# Replacements in an antibody Fv against ribonuclease P protein

The target was the ribonuclease P protein component from Eubacteriales: MKKIYRLRKRRDFNYTYKKGKSVANQYLVLVYRRSGLPVTRAGFSVSKKFGKSVKRNRIRRQLKEIYRKRIPYVKEGFDLIFVVRKNARDVEFSKIEEAVDNLLRRAELFKEMG

The starting binder was an Fv with a heavy chain (HC) and a light chain (LC): VH: QVQLQESGPGLVKPSETLSLTCTVSGGSISRGVYSWGWIRQPPGKGLEWIGSIDALGSTDYNPSLKSRVTISVDTSKNQFSLKMNSMTAADTAVYYCARIDAIVLKDDPEENTNYLGYWGQGTLVTVSS VL: QSALTQPPSVSGAPGQRVAISCTGSSANIGAGNGVHWYQQLPRTAPKLLIYGNDERPSGVPDRFSGSQSGTSASLVITGLQPEDEADYFCQSDDFSLDATVFGTGTKVTVL

In silico complex, binder last:
């Protein structure tokens, strides 16, 4: 995923946690706020108690790939954080994909269909 | 300024069920980034984690207490609750509620950890016949 | 059932340095789960003192510092003050227990 679409700095993560709205399902929490920037940036966060580093890296890679495919369809000007919940342990890729779409829809972050 | 306040009976008979409620003010319990916890402290002793719940009802319990504990959330009342069955004298303690905050790690913002950012004042529960 | 061990007590005179250890395992501190510290003044609720191993919340004096190495963590108080007399607890998550764990607690006495 290109760096311009990534939320990467601790300051930006913490600010989004503090000021953002949130929606959640059984697998993920989406925190989002309007940033005023011309692009939407997405970050992906997982607790160390979720599992060993291999498992944490795997779920992050899955989320990054799922989100990357949605970038053309997501509204611009937001900072997003996808936070992984414990129920996402060992869950199929397709279920995580559905969970991401569910949250983007409920946060009204998909571009309108013309 | 988030504030938490425990309420419930201060005296419980042996074998009965403890029921406590924590009322949250100055913030919304329905924010999905927070979890809400219960901790206890027997007089003169250390802190013991009981468990937590998030706004969606997902719970985490101390394994040694799990068979006797139920934590619930009522987002419409901005409250969460603890029920603990089969109380004994060993359960006499100050019971605290707390908000559990997430923080990203200093050198890796894609990893987080959880701490107890705000605590209630605590309520003493005595188990006595 | 505490997975985190602390000395029961430490003491020092005003102005001195005291250190409180928090000894864990590969399942908690050693997994990089972050260590948090709480101060409990007499007859009060615990209050967050240090989070994320070494970060101070607003309002906590810089004479309090934290560190983590391997499976252990340390809280250091420099320039010890009479108001620092309290109980101190470390806390971390434990992936083996799938639970949050607290340290056994340390009473700091100011002479």
């Amino acid at each position: 995923m290109k760096k311009i679409y990534r939320l990467r700095k601790r300051r930006d993560f913490n600010y989004t946690y503090k000021k953002g709205k949130s929606v959640a399902n059984q697998y993920l929490v989406l925190v989002y706020r309007r940033s005023g920037l011309p692009v939407t940036r997405a970050g992906f966060s997982v607790s160390k108690k979720f599992g060993k580093s291999v498992k944490r890296n795997r779920i992050r890679r899955q989320l990054k790939e799922i989100y990357r495919k949605r970038i053309p369809y997501v509204k611009e000007g937001f900072d997003l954080i996808f936070v992984v919940r414990k129920n996402a342990r060992d869950v199929e890729f397709s279920k995580i994909e559905e969970a991401v779409d569910n949250l983007l829809r409920r946060a009204e972050l998909f571009k309108e269909m013309g | 300024q988030v504030q938490l306040q425990e309420s419930g009976p201060g005296l419980v008979k042996p074998s009965e069920t403890l029921s406590l409620t924590c009322t949250v003010s100055g913030g919304s319990i329905s924010r999905g980034v927070y979890s809400w916890g219960w901790i206890r402290q027997p007089p003169g002793k250390g802190l013991e984690w009981i468990g937590s719940i998030d706004a969606l009802g997902s719970t985490d319990y101390n394994p040694s207490l799990k068979s006797r504990v139920t934590i619930s959330v009522d987002t419409s009342k901005n409250q969460f609750s603890l029920k603990m069955n089969s109380m004994t004298a060993a359960d006499t303690a100050v019971y605290y509620c707390a908000r559990i905050d997430a923080i990203v790690l200093k050198d890796d913002p894609e990893e987080n950890t959880n701490y107890l950012g705000y605590w209630g004042q605590g309520t003493l529960v005595t188990v006595s016949s | 059932q505490s997975a985190l061990t602390q000395p029961p007590s430490v003491s020092g005179a005003p102005g001195q340095r005291v250190a409180i250890s928090c000894t864990g395992s590969s399942a908690n501190i050693g997994a990089g789960n972050g260590v948090h510290w709480y101060q409990q003044l007499p007859r009060t609720a615990p209050k967050l003192l240090i989070y994320g191993n070494d970060e101070r919340p607003s309002g906590v004096p810089d004479r309090f510092s934290g560190s983590q190495s391997g499976t252990s963590a340390s809280l250091v108080i420099t320039g010890l003050q009479p108001e620092d007399e309290a109980d101190y607890f470390c806390q971390s998550d434990d992936f083996s227990l799938d639970a949050t764990v607290f340290g056994t607690g340390t009473k700091v006495t100011v002479l």

The site was strongly basic. CDR-H3 lay against a helical face bearing R10, F13, N14 and Y17, followed the strand from F44 to S47, and met K48, R56, R60 and K64 with acidic side chains. CDR-H2 reached R85 and K86, while the light chain touched R10 and K49.

Numbering is sequential along each chain, and residues without an HC or LC label belong to the target. All structures and binding effects described here, however plausible, were computed rather than measured. Each variant was built on the baseline, the best design up to that point.

## HC S58L/LC G32T

HC S58 grazed R85 and K86, and LC G32 grazed K48. Carrying these replacements, the binder was predicted to be about as strong as the baseline. The leucine lay against R85 and N87, while the threonine remained peripheral. Nonpolar contact with this polar patch apparently offered little.

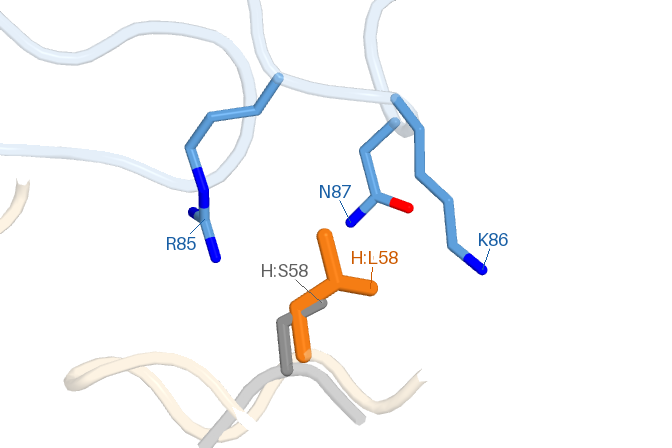
HC S58L is shown with R85, K86 and N87, with the old side chain gray, the new one orange and target residues blue. Only one of the repeated predictions is pictured each time, with dashes for its possible hydrogen bonds; the text follows the consensus of the predictions, so the two can differ.

## HC N114S/LC D98Y

Neither HC N114 nor LC D98 had a persistent contact. By the model's reckoning, this variant roughly matched the baseline. The tyrosine reached R89 and the serine brushed K49, but HC E110 lost its salt bridge to R60, perhaps cancelling any gain.

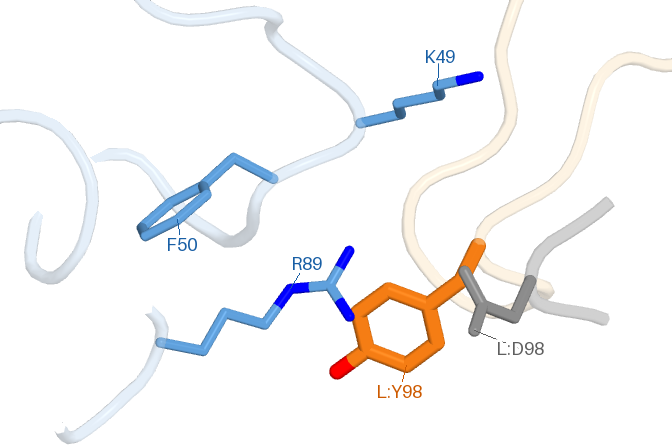
LC D98Y is shown with K49, F50 and R89.

## HC N112F/LC D93E

HC N112 hydrogen-bonded to S45, paired with the V46 backbone and touched S47; LC D93 rested against K49. The resulting complex was likely no tighter or looser than the baseline's. The phenylalanine covered S45 through S47 and V83, and the longer acid formed a salt bridge with K49. Why these additions brought no benefit was unclear.

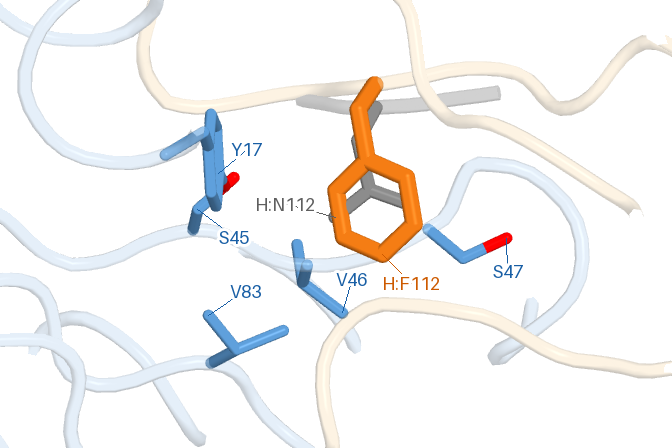
HC N112F is shown with Y17, S45, V46, S47 and V83.

## HC L105Y/LC G32D/D93E

HC L105 lay against K48, which LC G32 skimmed, and LC D93 touched K49. Swapping in these replacements left predicted binding essentially unchanged. The K49 salt bridge returned and the HC Y105 backbone bonded to R10, but LC D32 remained marginal. Possibly offsetting the gains, HC V104 left Y17 and LC E55 no longer packed against R10.

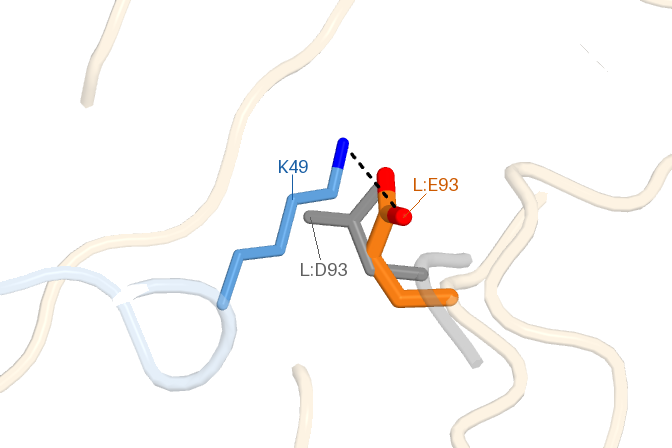
LC D93E is shown with K49, the old binder superimposed on the new pose.

## HC S58L/LC F95Y

HC S58 lay at the edge of R85 and K86, and LC F95 brushed K49. With this pair, the modelled binder was probably no different in strength from the baseline. The leucine met R85, K86 and N87, while the tyrosine only grazed K48. Again, greasy bulk in CDR-H2 seemed unrewarded.

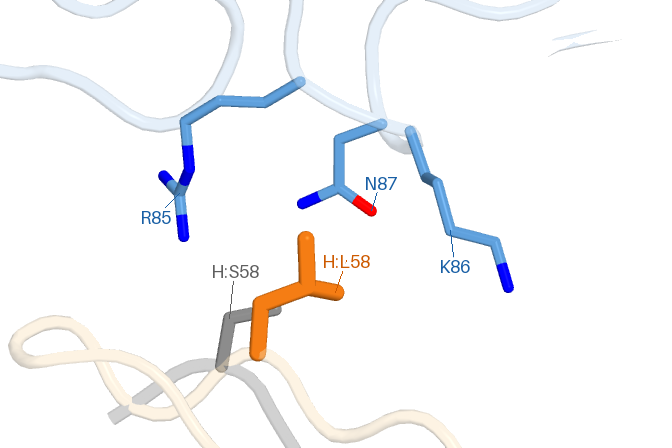
HC S58L is shown with R85, K86 and N87.

## HC N112F/LC F95W

HC N112 held the strand from S45 to S47, while LC F95 made slight contact with K49. The model judged this variant a stronger binder, and it became the baseline. The phenylalanine kept the V46 backbone pairing and extended to V83, and the HC L105 backbone bonded to R10. The tryptophan had no lasting contact. Covering the strand plausibly helped, but HC N112F had been neutral alongside LC D93E, so neither replacement could be credited alone.

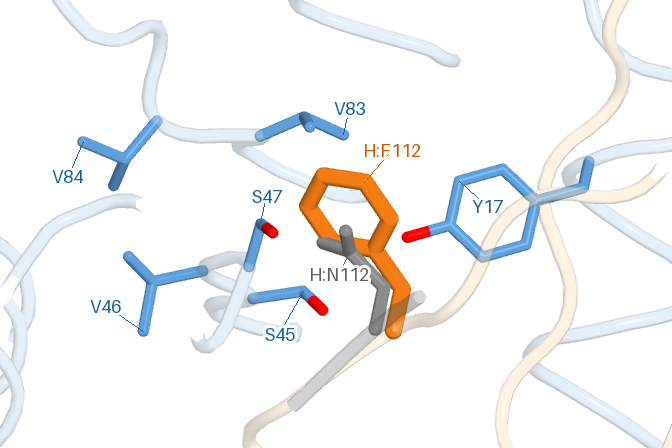
HC N112F is shown with Y17, S45, V46, S47, V83 and V84.

## HC L105R/LC T100I

HC L105 bonded to R10 through its backbone, and LC T100 brushed K49. The predicted complex was looser than the baseline's. The arginine lay close to K48, the backbone bond disappeared, and the isoleucine found no partner. Neighboring CDR-H3 residues also lost contacts with R10, N14 and Y17. Repulsion between like charges may have unsettled the loop.

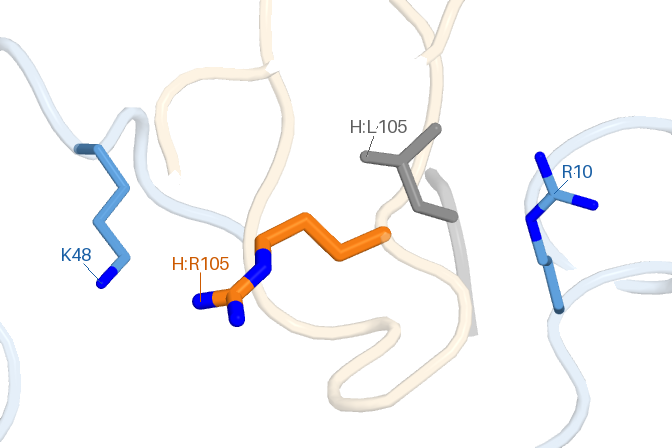
HC L105R is shown with R10 and K48.

## HC S58F/LC N33E

HC S58 skimmed R85 and K86, as LC N33 did K48. Introducing these replacements weakened predicted binding. The phenylalanine met Q26 and R85, and the glutamate touched K48 and bonded to the K49 backbone. However, HC L56 lost R85, HC T59 lost its bond to K86, and HC V33 left Y17. The ring may have crowded its neighbors.

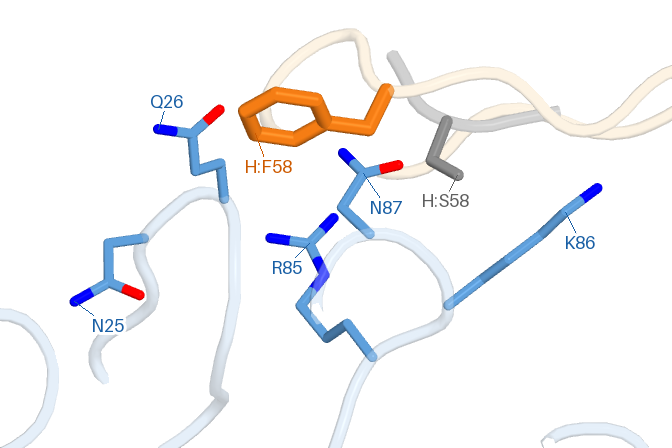
HC S58F is shown with N25, Q26, R85, K86 and N87.

## HC R31S/T59S/F112Y

HC R31 bonded to the backbones of Y17 and G20, the HC T59 backbone bonded to K86, and HC F112 covered the strand and V83. So altered, the binder was expected to perform much like the baseline. HC S31 merely grazed S22, HC S59 kept the K86 bond, and the tyrosine covered the same surface without the V46 backbone pairing. The lost bonds were apparently dispensable in this combination.

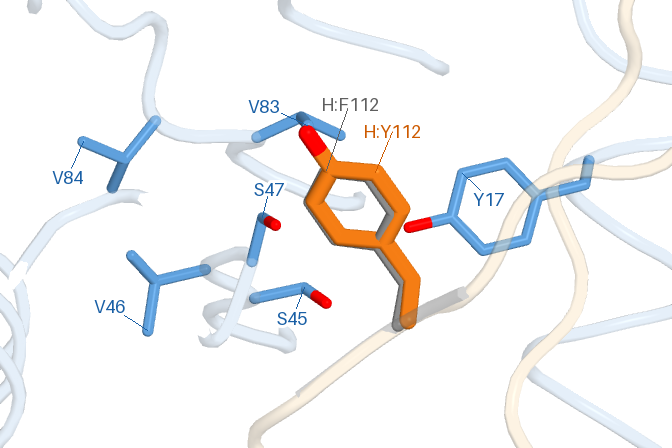
HC F112Y is shown with Y17, S45, V46, S47, V83 and V84.

## HC S58E/E111W

HC S58 was still marginal beside R85 and K86, whereas HC E111 formed salt bridges with K48 and R56. By the model's estimate, this variant bound more strongly, and it became the baseline. HC E58 formed a salt bridge with R85, supplying a complementary charge that leucine and phenylalanine had lacked. The tryptophan gave up the ion pairs but lay against K48 and R56, and HC F112 gained Y17 and I81. The new acid was a plausible contributor, although it was never tested alone.

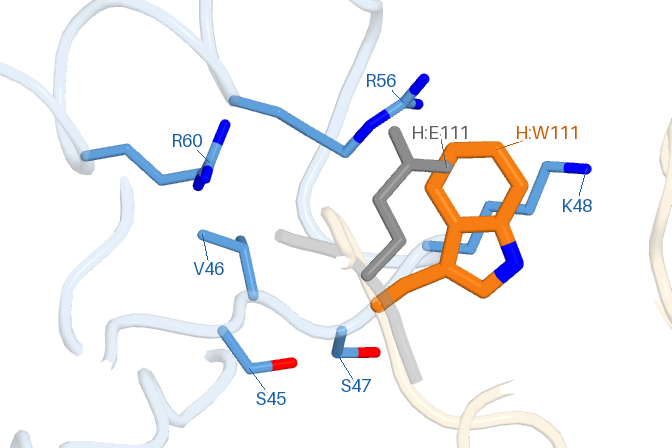
HC E111W is shown with S45, V46, S47, K48, R56 and R60.

## HC A102L/L105G/W111D

HC A102 touched Y17, HC L105 only grazed R10, and HC W111 lay against K48 and R56. The complex bearing these replacements was computed to be tighter, and all were carried into a new baseline. The leucine retained Y17, the glycine backbone bonded to R10, and the aspartate formed salt bridges with R56 and R60. Restored charge pairing and a more pliable loop may both have helped.

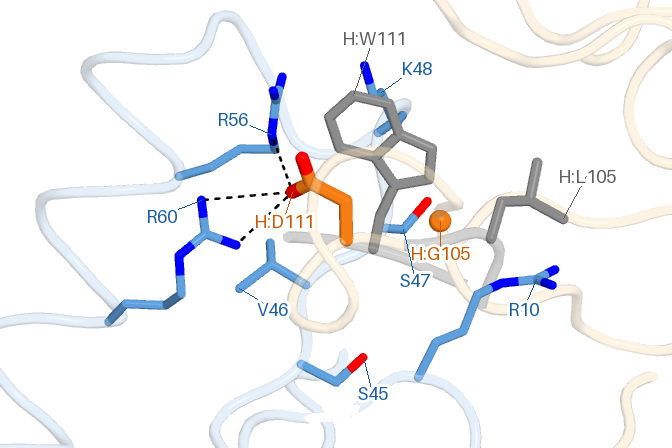
HC W111D and HC L105G are shown with R10, S45, V46, S47, K48, R56 and R60.

## HC G105F/D111E/LC T100S

HC G105 bonded to R10, HC D111 paired with R56 and R60, and LC T100 brushed K49. Swapping in this set left a weaker predicted binder. The glutamate kept both salt bridges and added K48, while the serine made no stable contact. The phenylalanine lay against K48 without the R10 bond, and nearby contacts with F13 and N14 lapsed. Extra ion pairing seemingly could not compensate for a loosened hold on the helix.

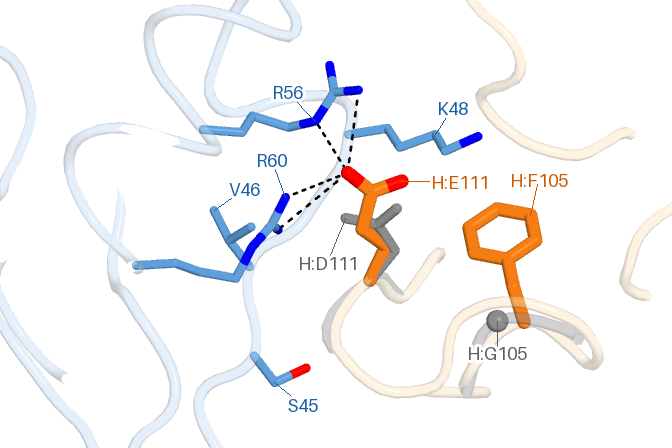
HC D111E and HC G105F are shown with S45, V46, K48, R56 and R60.

## HC D108S/N114R/LC D93H

HC D108 and HC N114 lightly touched R60 and S47, respectively, and LC D93 rested against K49. Carrying these replacements, the binder was predicted to be weaker than the baseline. The histidine retained K49, but the serine and arginine had no partners. HC D60 lost its K86 salt bridge, and HC E110 lost F13 and its bond to F44. Removing acids and adding a base probably reduced attraction to this cationic surface.

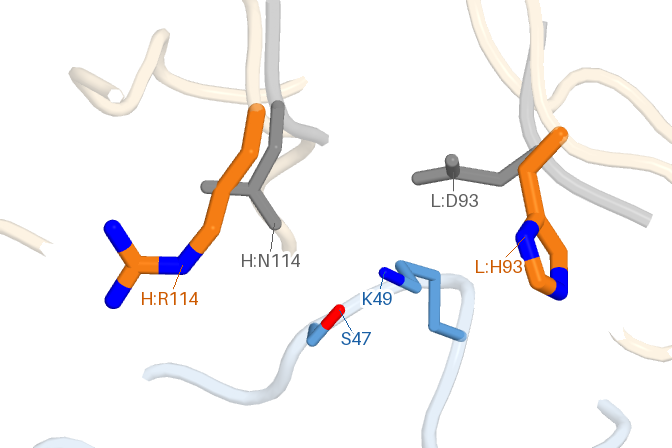
LC D93H and HC N114R are shown with S47 and K49.

## HC V104I/F112W

HC V104 nestled among R10, F13, N14 and Y17, while HC F112 covered the strand and V83, pairing with the V46 and K48 backbones. The model rated this variant far weaker than the baseline. Both larger residues kept the same partners, so the contacts did not explain the decline. Overfilling of either site was one possibility.

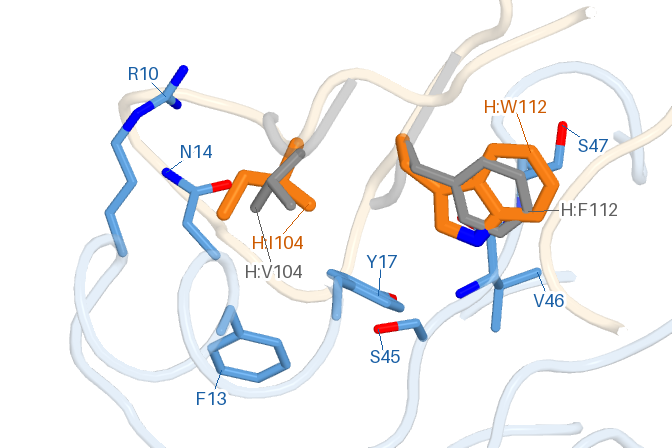
HC F112W and HC V104I are shown with R10, F13, N14, Y17, S45, V46 and S47.

## HC V104L/D111Y/F112Q

HC V104 sat against the helix, HC D111 paired with R56 and R60, and HC F112 lay across the strand. The modelled complex was much looser than the baseline's. The leucine lost N14, the tyrosine formed no salt bridges, and the glutamine lost S45, V83 and the K48 backbone bond. HC G105 also released R10. Disturbing these anchors together probably accounted for the large decline.

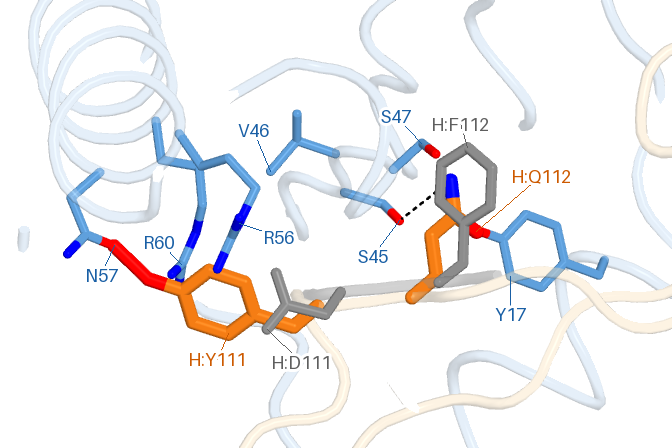
HC F112Q and HC D111Y are shown with Y17, S45, V46, S47, R56, N57 and R60.

## The final design

The best design came from the HC A102L/L105G/W111D variant and differed from the start by HC S58E/A102L/L105G/E111D/N112F and LC F95W. It was predicted to bind far more strongly than the starting Fv, with a confidently modelled interface.

Its sequence was: VH: QVQLQESGPGLVKPSETLSLTCTVSGGSISRGVYSWGWIRQPPGKGLEWIGSIDALGETDYNPSLKSRVTISVDTSKNQFSLKMNSMTAADTAVYYCARIDLIVGKDDPEDFTNYLGYWGQGTLVTVSS VL: QSALTQPPSVSGAPGQRVAISCTGSSANIGAGNGVHWYQQLPRTAPKLLIYGNDERPSGVPDRFSGSQSGTSASLVITGLQPEDEADYFCQSDDWSLDATVFGTGTKVTVL

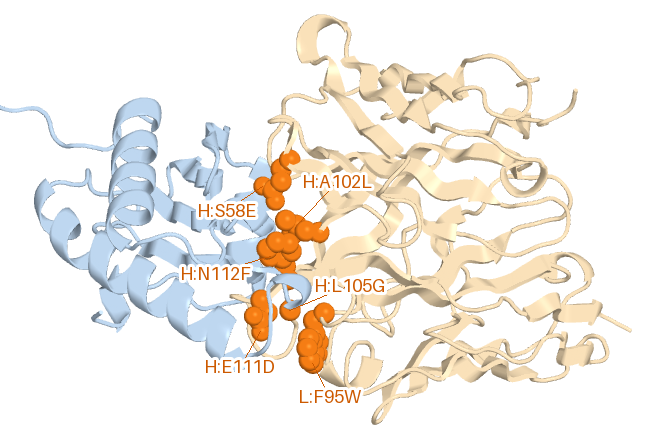
The final complex is shown with the target pale blue, the binder pale orange and side chains that differ from the start as orange spheres.

## What the target wanted from a binder

The predictions favored a closely fitted CDR-H3 with acids facing the basic surface. On the helix, the preferred arrangement was valine at HC 104, leucine at HC 102 against Y17, and glycine at HC 105 with its backbone bonded to R10. On the strand, it was phenylalanine at HC 112, pairing with the backbone and reaching V83; tyrosine appeared tolerable.

The favored acids were HC E110 facing K64, HC D111 facing R56 and R60, and HC D54, E58 and D60 around R85 and K86. An additional salt bridge did not guarantee a predicted gain, and tryptophan was accommodated at HC 111.

The predictions argued against added positive charge, phenylalanine at HC 58 or 105, and combinations that enlarged HC V104 while putting tryptophan or glutamine at HC 112. Because every variant carried several replacements, these preferences for individual positions remained inferences.